Designing a minibinder for a glyoxalase-family protein

The binder covers a stretch of β-strands and an adjoining loop, where exposed hydrophobic side chains lie among charged ones. This surface belongs to the target, a glyoxalase/fosfomycin resistance/dioxygenase domain-containing protein from an Actinomycetota bacterium. The binder, 87 residues long, meets it with two helices. No affinity has been measured: the structures and outcomes here are all computed predictions.

Target sequence: MFKKLIPNLMVEDVNYTVDYYENILGCFELIATDPREGKFDWAMMRSEEADIMFQSRESLCGVIPDFKNKKIGATLVIYIEVDNVEELYNLIKNKVDIIKELNTTSYGMKEFLVRDCNGYILVFAQ

Starting binder: DEEELRALLAQKSDLQDQLTPVVRAIFDTEGEIADLEENGGGEDSERRLREARERLRRLERRFERLLQQFMPVAAAIKAVRARIANQ

Co-folded model of the target and the binder:
């Protein structure tokens, strides 16, 4: 039935977002872009089995006009399962906007919460 | 190490140049399949659907093969940068 889910996040600056995910978070690799050089309208990034896409407001609104006036970073949370959440936390905690420090939830997951460069909330959990 | 890093970065860029059109083709082919499933009928439509599904499988295999080449290059770049940083 369903095969794969890949989020496509609207962002103001795709190039800046790619740099953040690749170099600040450190685990995502840039797989594909459009265009290949200059100012990107869209990018796809991968970390192991996790794929994510970013698209500029301008580009996305050209396809889905409903997004024209939507605020970036609102109303969803991206939950990312990781191999070693403590190691990741220690690597990036001084480089990112930590929303909630590393903790163990009532349902038994170790996690911490980050606000990315666009205001999207990422949960890294093990 | 500097010469090795430069070669690896060029290899990574070349693989990205190959990956990008494959990703586009996959999305385009998925769209074609969705259109045929929604709007199609008869033997001509069934043939087109079979052919599009076969093309999608070939594209997915090519994507996977390119990723198998890409991910080790990405890992090697990180290793070389770590060696340079420790100098």
């Amino acid at each position: 039935m369903f095969k794969k889910l890949i989020p496509n996040l609207m962002v103001e600056d795709v190039n800046y977002t790619v740099d953040y995910y690749e170099n600040i978070l450190g685990c995502f690799e840039l797989i594909a872009t459009d265009p290949r050089e200059g100012k990107f309208d869209w990018a796809m990034m991968r970390s192991e089995e996790a794929d994510i896409m970013f698209q500029s407001r301008e580009s996305l609104c050209g396809v889905i006009p409903d997004f024209k006036n939507k605020k970036i970073g609102a109303t969803l949370v991206i939950y990312i399962e990781v191999d070693n959440v403590e190691e990741l936390y220690n690597l990036i905690k001084n480089k990112v906007d930590i929303i909630k420090e590393l903790n163990t939830t009532s349902y038994g997951m170790k996690e911490f919460l980050v606000r990315d460069c666009n205001g999207y909330i990422l949960v890294f959990a093990q | 190490d500097e010469e090795e890093l430069r070669a690896l970065l060029a290899q990574k860029s070349d693989l990205q140049d190959q990956l990008t059109p494959v990703v586009r083709a996959i999305f385009d082919t998925e769209g074609e399949i969705a259109d045929l499933e929604e709007n199609g009928g008869g033997e001509d439509s069934e043939r087109r659907l079979r052919e599009a599904r076969e093309r999608l499988r070939r594209l997915e295999r090519r994507f996977e093969r390119l990723l198998q080449q890409f991910m080790p290059v990405a890992a090697a770049i990180k290793a070389v940068r770590a060696r340079i940083a420790n100098q």

Each candidate is made by editing the best design so far and is compared with it.

1. Problem: Is the F27G variant predicted to gain or lose affinity? Solution: It loses predicted affinity and is set aside. F27, on the binder's first helix, rests against target M53, whereas the glycine variant has no reliable docked position. Glycine removes the side chain and tends to destabilise helices, and either effect could be responsible.

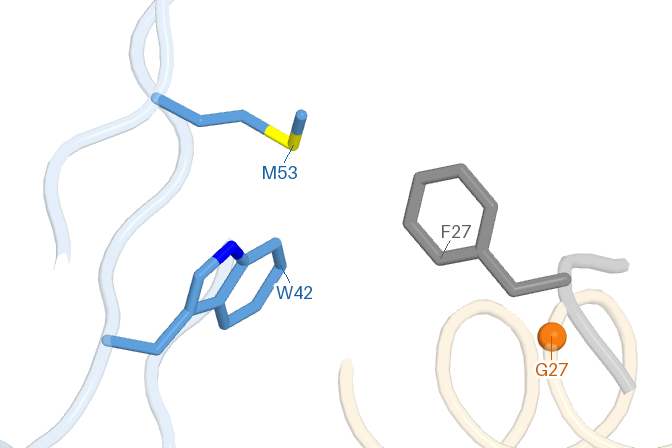
F27G beside target W42 and M53, with the old side chain gray, the new one orange and target residues blue. Each close-up shows one of several predicted models, with close polar atoms joined by dashes; the description keeps to bonds found in a majority of the models.

2. Problem: Is modelled binding with V23K+M71Y tighter, looser or the same? Solution: Tighter, and both edits are kept. On the first helix, V23 lies against target W42 and M44, while K23 retains W42. On the second, M71 only grazes target E29, whereas Y71 lies against I31 and R46, a plausible setting for an aromatic ring. The binder also shifts: its Q16 gains a hydrogen bond to the backbone of target I31, its L19 moves from target I31 to A32, and its K12 loses a salt bridge to target E22. Neither edit can be credited alone.

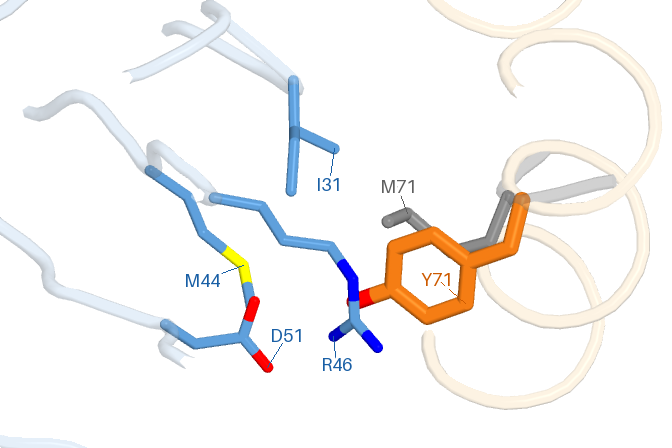
M71Y near target I31, M44, R46 and D51, with the old binder laid onto the new pose.

3. Problem: Would ordering F27H be expected to give a better binder? Solution: Yes, a better one by prediction, and the edit stays. In the shifted pose, binder F27 touches target W42 and Q55. H27 instead meets S59 and V63 on a target helix, while binder T20 loses contact with target D34. A smaller, more polar ring may suit this partly polar patch.

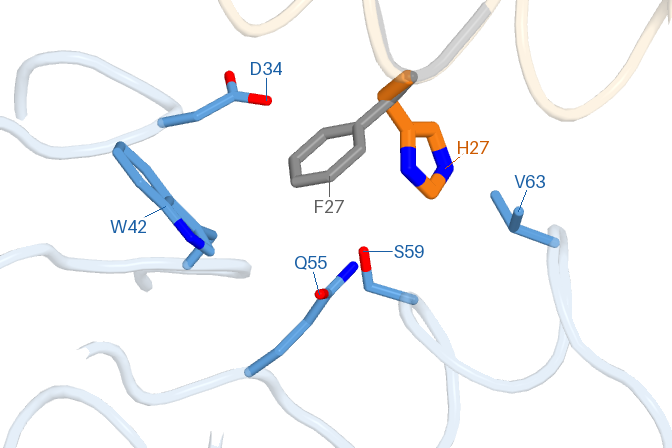
F27H among target D34, W42, Q55, S59 and V63.

4. Problem: Is A34Q predicted to be affinity-enhancing, affinity-reducing or affinity-neutral? Solution: Strongly affinity-reducing in the model, so it is dropped. A34, late in the binder's first helix, brushes target V63, and Q34 merely brushes target K71. Farther off, binder S13 loses its hydrogen bond to target R36, and binder R24 loses its packing on target D34 and salt bridge to D41. In this setting, the longer side chain may disturb how the helix sits.

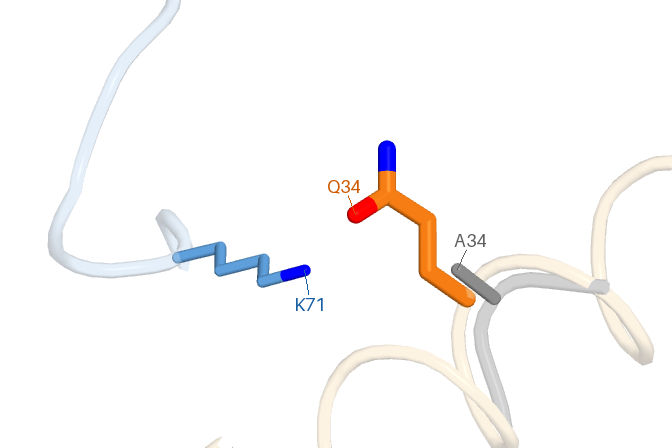
A34Q and target K71, with the old binder laid onto the new pose.

5. Problem: How does K12E+E30K+F63L+Y71W alter predicted recognition of the target? Solution: It worsens greatly, with no dependable pose, and the edits are discarded. Binder K12 pairs with target E29, which a glutamate might repel, and binder E30 touches target V63. On the binder's second helix, F63 leans on target W42, and Y71 has a hydrogen bond to target D51 that tryptophan may not reproduce. The blame cannot be divided.

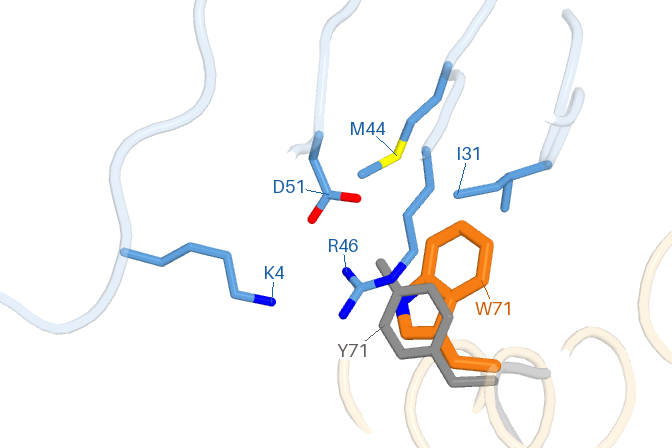
Y71W near target I31, M44, R46 and D51, with the variant laid onto the earlier pose.

6. Problem: Does F63V+F70Y gain or lose computed affinity? Solution: It loses a great deal, docks only uncertainly and is not kept. Binder F63 and F70 cover target W42 and I31 respectively. Valine offers less surface, and tyrosine brings a hydroxyl to a hydrophobic contact, so either edit could be costly.

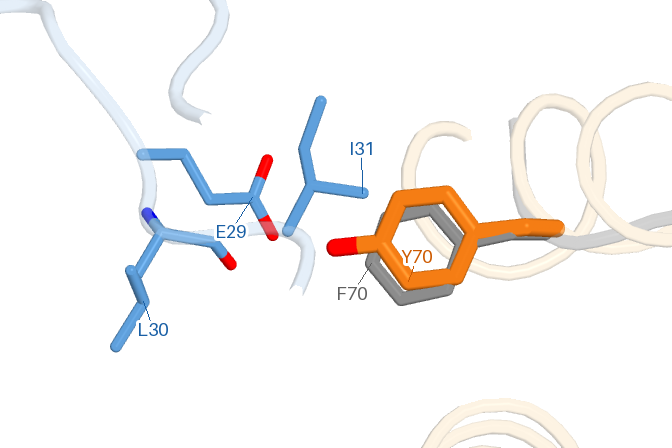
F70Y near target E29, L30 and I31, with the variant laid onto the earlier pose.

7. Problem: What is the predicted verdict on S13D+E30Q: tighter, looser or the same? Solution: About the same in the model, so the best design so far stands. Binder S13 hydrogen-bonds to R36 in the target's loop, and D13 makes a salt bridge there instead. Binder Q30 touches target V63 as E30 does. Trading one polar interaction for another may bring little net gain.

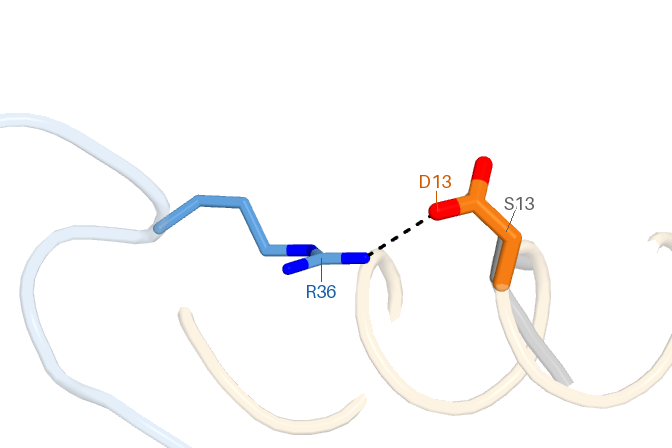
S13D beside target R36.

8. Problem: Would F70L+Y71R be expected to make a better binder? Solution: No, a far worse one by prediction, with no credible pose, and it is dropped. Binder F70 and Y71 both cover target I31, and Y71 also reaches R46 and D51. The edits remove both rings and put a positive charge near target R46, which may be unfavourable even with D51 nearby.

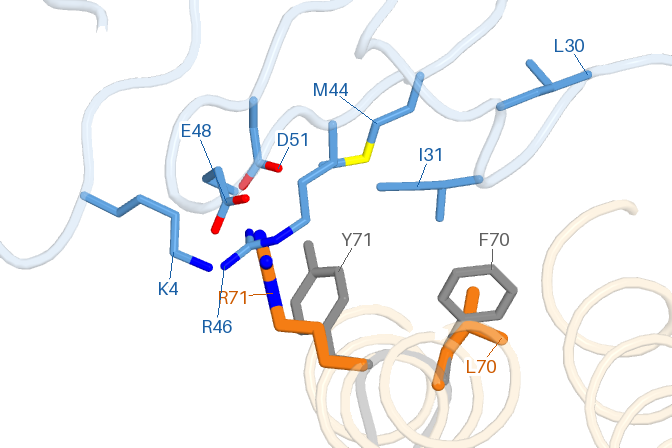
Y71R and F70L near target I31, R46, E48 and D51, with the variant laid onto the earlier pose.

9. Problem: Which predicted category fits T20S+K23Q+E64D+F70Y: affinity-enhancing, affinity-reducing or affinity-neutral? Solution: Sharply affinity-reducing in the model, with docking left uncertain, so nothing is kept. Binder T20 hydrogen-bonds to the backbone of target T33, and binder K23 lies along target D34 and W42. Binder E64 pairs with target K4, and binder F70 covers target I31. Losing lysine's charge, shortening the acid or adding a hydroxyl to the ring could each matter.

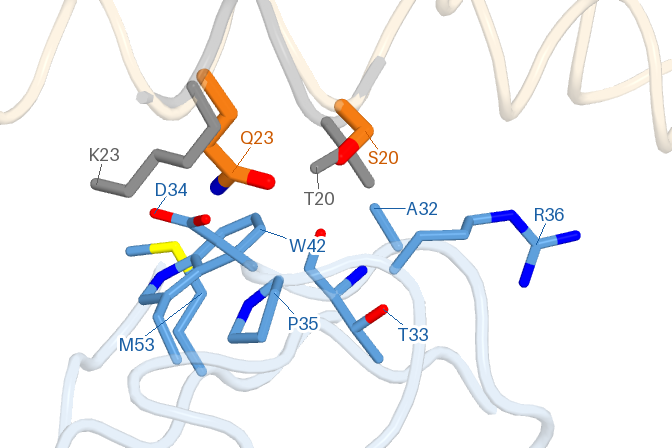
K23Q and T20S near target T33, D34, P35, R36 and W42, with the variant laid onto the earlier pose.

10. Problem: How does E30Q alone alter modelled recognition? Solution: It is essentially unchanged, and the edit is not adopted here. Both binder side chains touch target V63, so the charge seems dispensable. This also suggests that S13D has little effect in candidate 7.

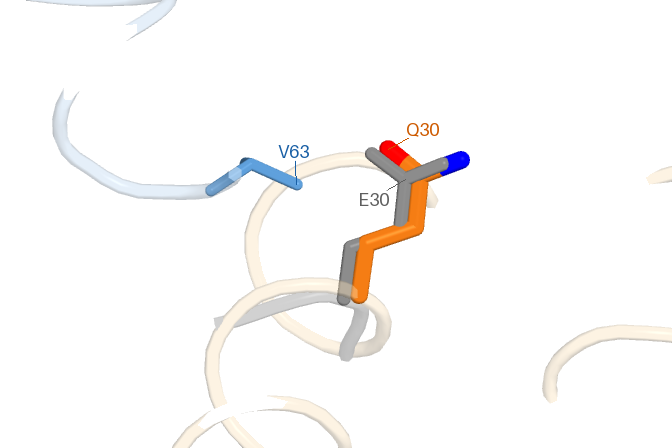
E30Q beside target V63.

11. Problem: Is L19F+L67I predicted to gain or lose affinity? Solution: It loses predicted affinity and is set aside. On the binder's first helix, L19 touches target A32, and F19 adds I31. On the second, I67 meets target M44 just as L67 does. The contacts do not explain the loss, though crowding by the ring or isoleucine's lower helix preference might.

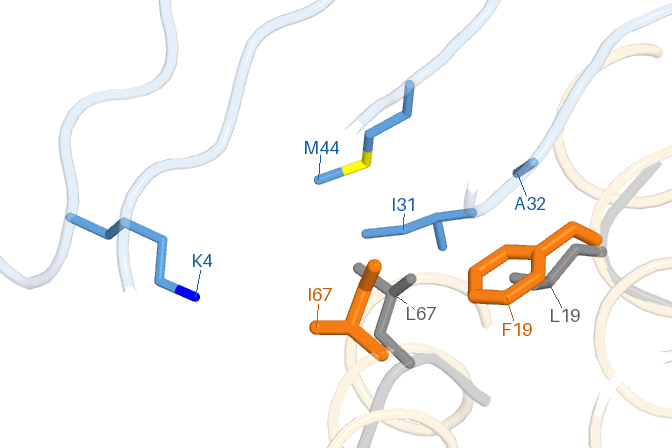
L19F and L67I near target K4, I31, A32 and M44.

12. Problem: Does H27N give tighter, looser or the same computed binding? Solution: Looser, so histidine stays. Binder H27 sits against target S59 and V63, whereas N27 only skims those residues and Q55. Asparagine is polar too, but probably too small to fill the space.

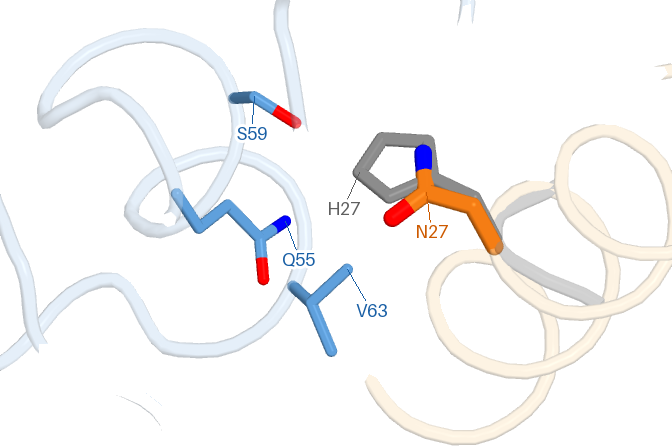
H27N near target Q55, S59 and V63.

13. Problem: Would ordering D17E+L19F+H27R+Y71A be expected to improve on the best design so far? Solution: No, it is predicted to be much worse, lacks a trustworthy pose and is discarded. Binder D17 pairs with target R36, binder L19 touches target A32, and binder H27 meets the target helix. The first two grow and the third becomes long and charged, while alanine strips away the binder ring covering target I31 and R46. No single cause is isolated.

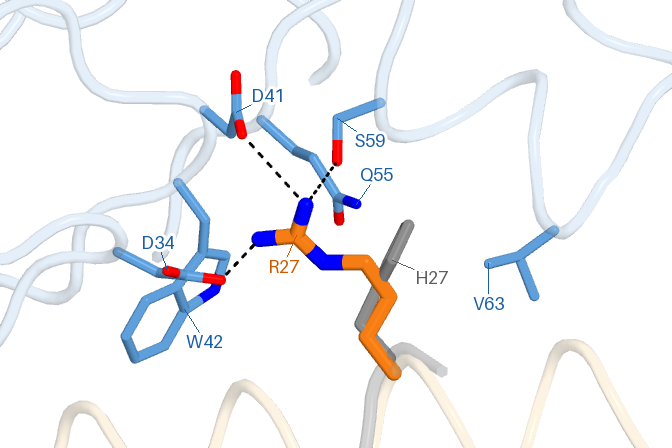
H27R among target D34, D41, W42, Q55, S59 and V63.

14. Problem: Is Q16V+T20K+R24H+F70Y expected to enhance affinity, reduce it or leave it alone? Solution: It greatly reduces predicted affinity, leaves the pose unresolved and is dropped. Binder Q16 and T20 hydrogen-bond to the target backbone at I31 and T33, and binder R24 forms salt bridges with target D34 and D41. Valine cannot make side-chain hydrogen bonds, lysine may repel target R36, and histidine is short and mostly uncharged. The binder ring against target I31 changes too, so the cause is uncertain.

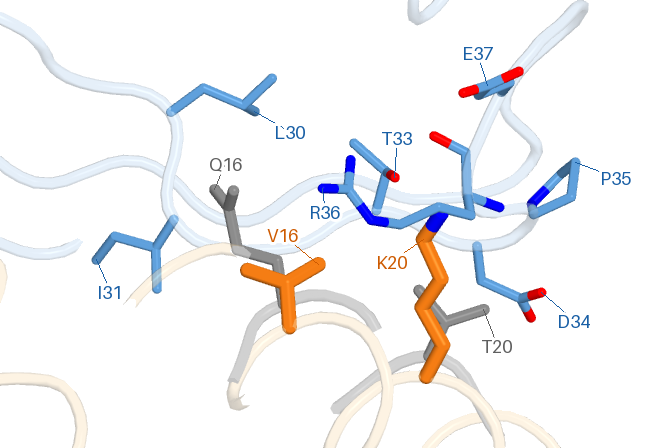
T20K and Q16V near target I31, T33, D34 and R36, with the variant laid onto the earlier pose.

15. Problem: How does E30I alter predicted recognition? Solution: It worsens, and the edit is left behind. Binder I30 touches target V63 just as E30 does, so the contacts offer no explanation. Since glutamine is tolerated, this position may prefer a flexible polar side chain to a branched hydrophobic one.

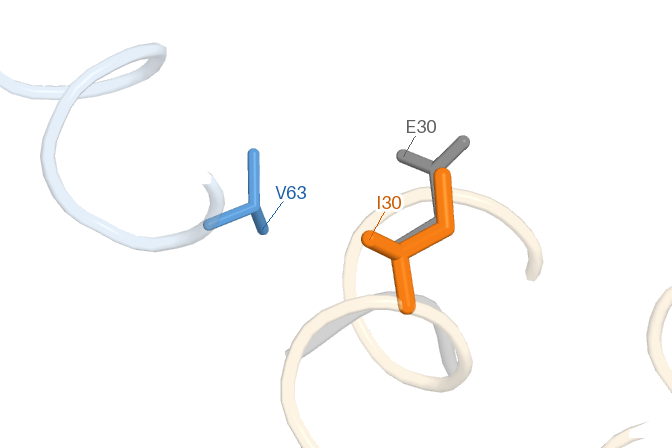
E30I beside target V63.

16. Problem: Does D17Y+R24N+F63M+F70N gain or lose modelled affinity? Solution: It loses heavily, has no convincing pose and is not kept. The edits remove the binder charges that pair with target R36, D34 and D41, along with the binder rings on target W42 and I31. Any of these losses could contribute.

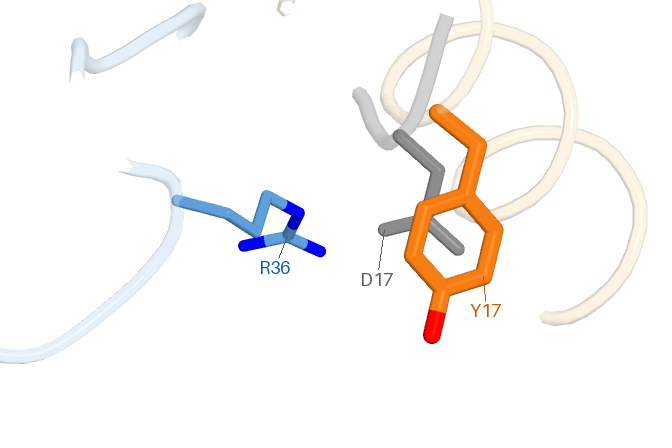
D17Y beside target R36, with the variant laid onto the earlier pose.

17. Problem: Is predicted binding with T20S+E30Q+G31V+A34Q tighter, looser or the same? Solution: Tighter, and all the edits are kept. Binder S20 preserves the hydrogen bond to target T33 and contact with R36, but gives up P35. Binder Q30 still meets target V63, although binder H27 no longer does. Binder positions 31 and 34, previously just grazing the target, now sit against its helix, V31 on G62 and Q34 on P65. A34Q alone fares badly, so its effect appears to depend on the accompanying edits, and none earns individual credit.

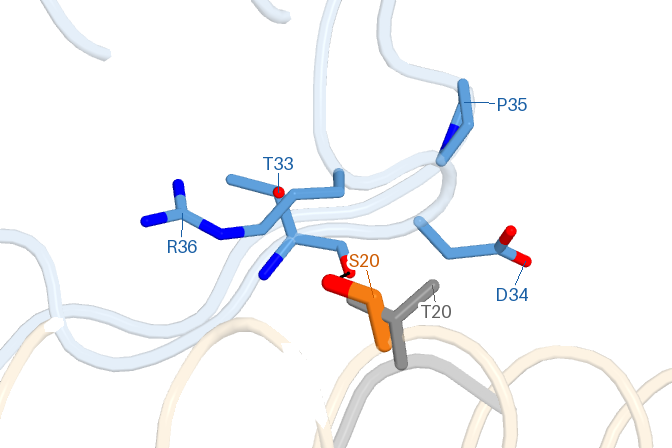
T20S near target T33, D34, P35 and R36.

Candidate 17 is the best design overall, with a confidently modelled interface and far better predicted binding than the start. It carries T20S+K23 in its first helix's middle as part of the full set T20S+V23K+F27H+E30Q+G31V+A34Q+M71Y.

Final binder: DEEELRALLAQKSDLQDQLSPVKRAIHDTQVEIQDLEENGGGEDSERRLREARERLRRLERRFERLLQQFYPVAAAIKAVRARIANQ

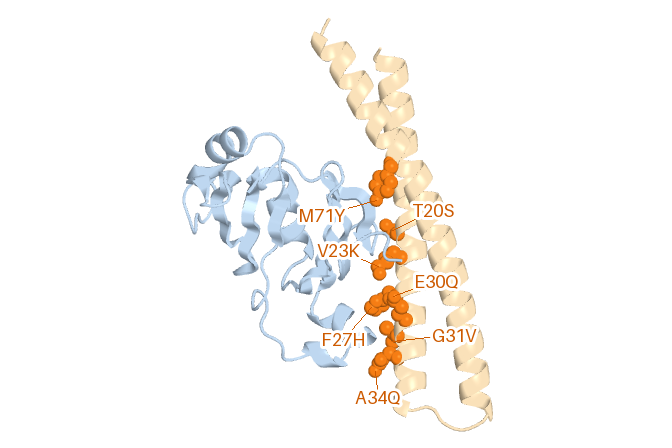
The final complex, with the target pale blue, the binder pale orange and side chains that differ from the start as orange spheres.

The predictions favor hydrophobic cover for the target's strands: binder F63 on target W42, L67 on M44, F70 on I31, and Y71 on I31 and R46. Every candidate that replaces one of those rings fares far worse, though always with other edits present. Binder L19 and K23 complete this patch against target A32 and W42.

Around it, the favored design has polar partners. Binder Q16 and a small hydroxyl residue at position 20 hydrogen-bond to the target backbone. Binder K12, D17, R24 and K78 carry charges opposite to target E29, R36, D34/D41 and E48 respectively.

At the target's helix, the predictions favor histidine at binder position 27, glutamate or glutamine at 30, and V31 with Q34 in the combination tested. They argue against glycine or asparagine at 27, isoleucine at 30, A34Q on its own, L19F+L67I, and replacing several established contacts at once.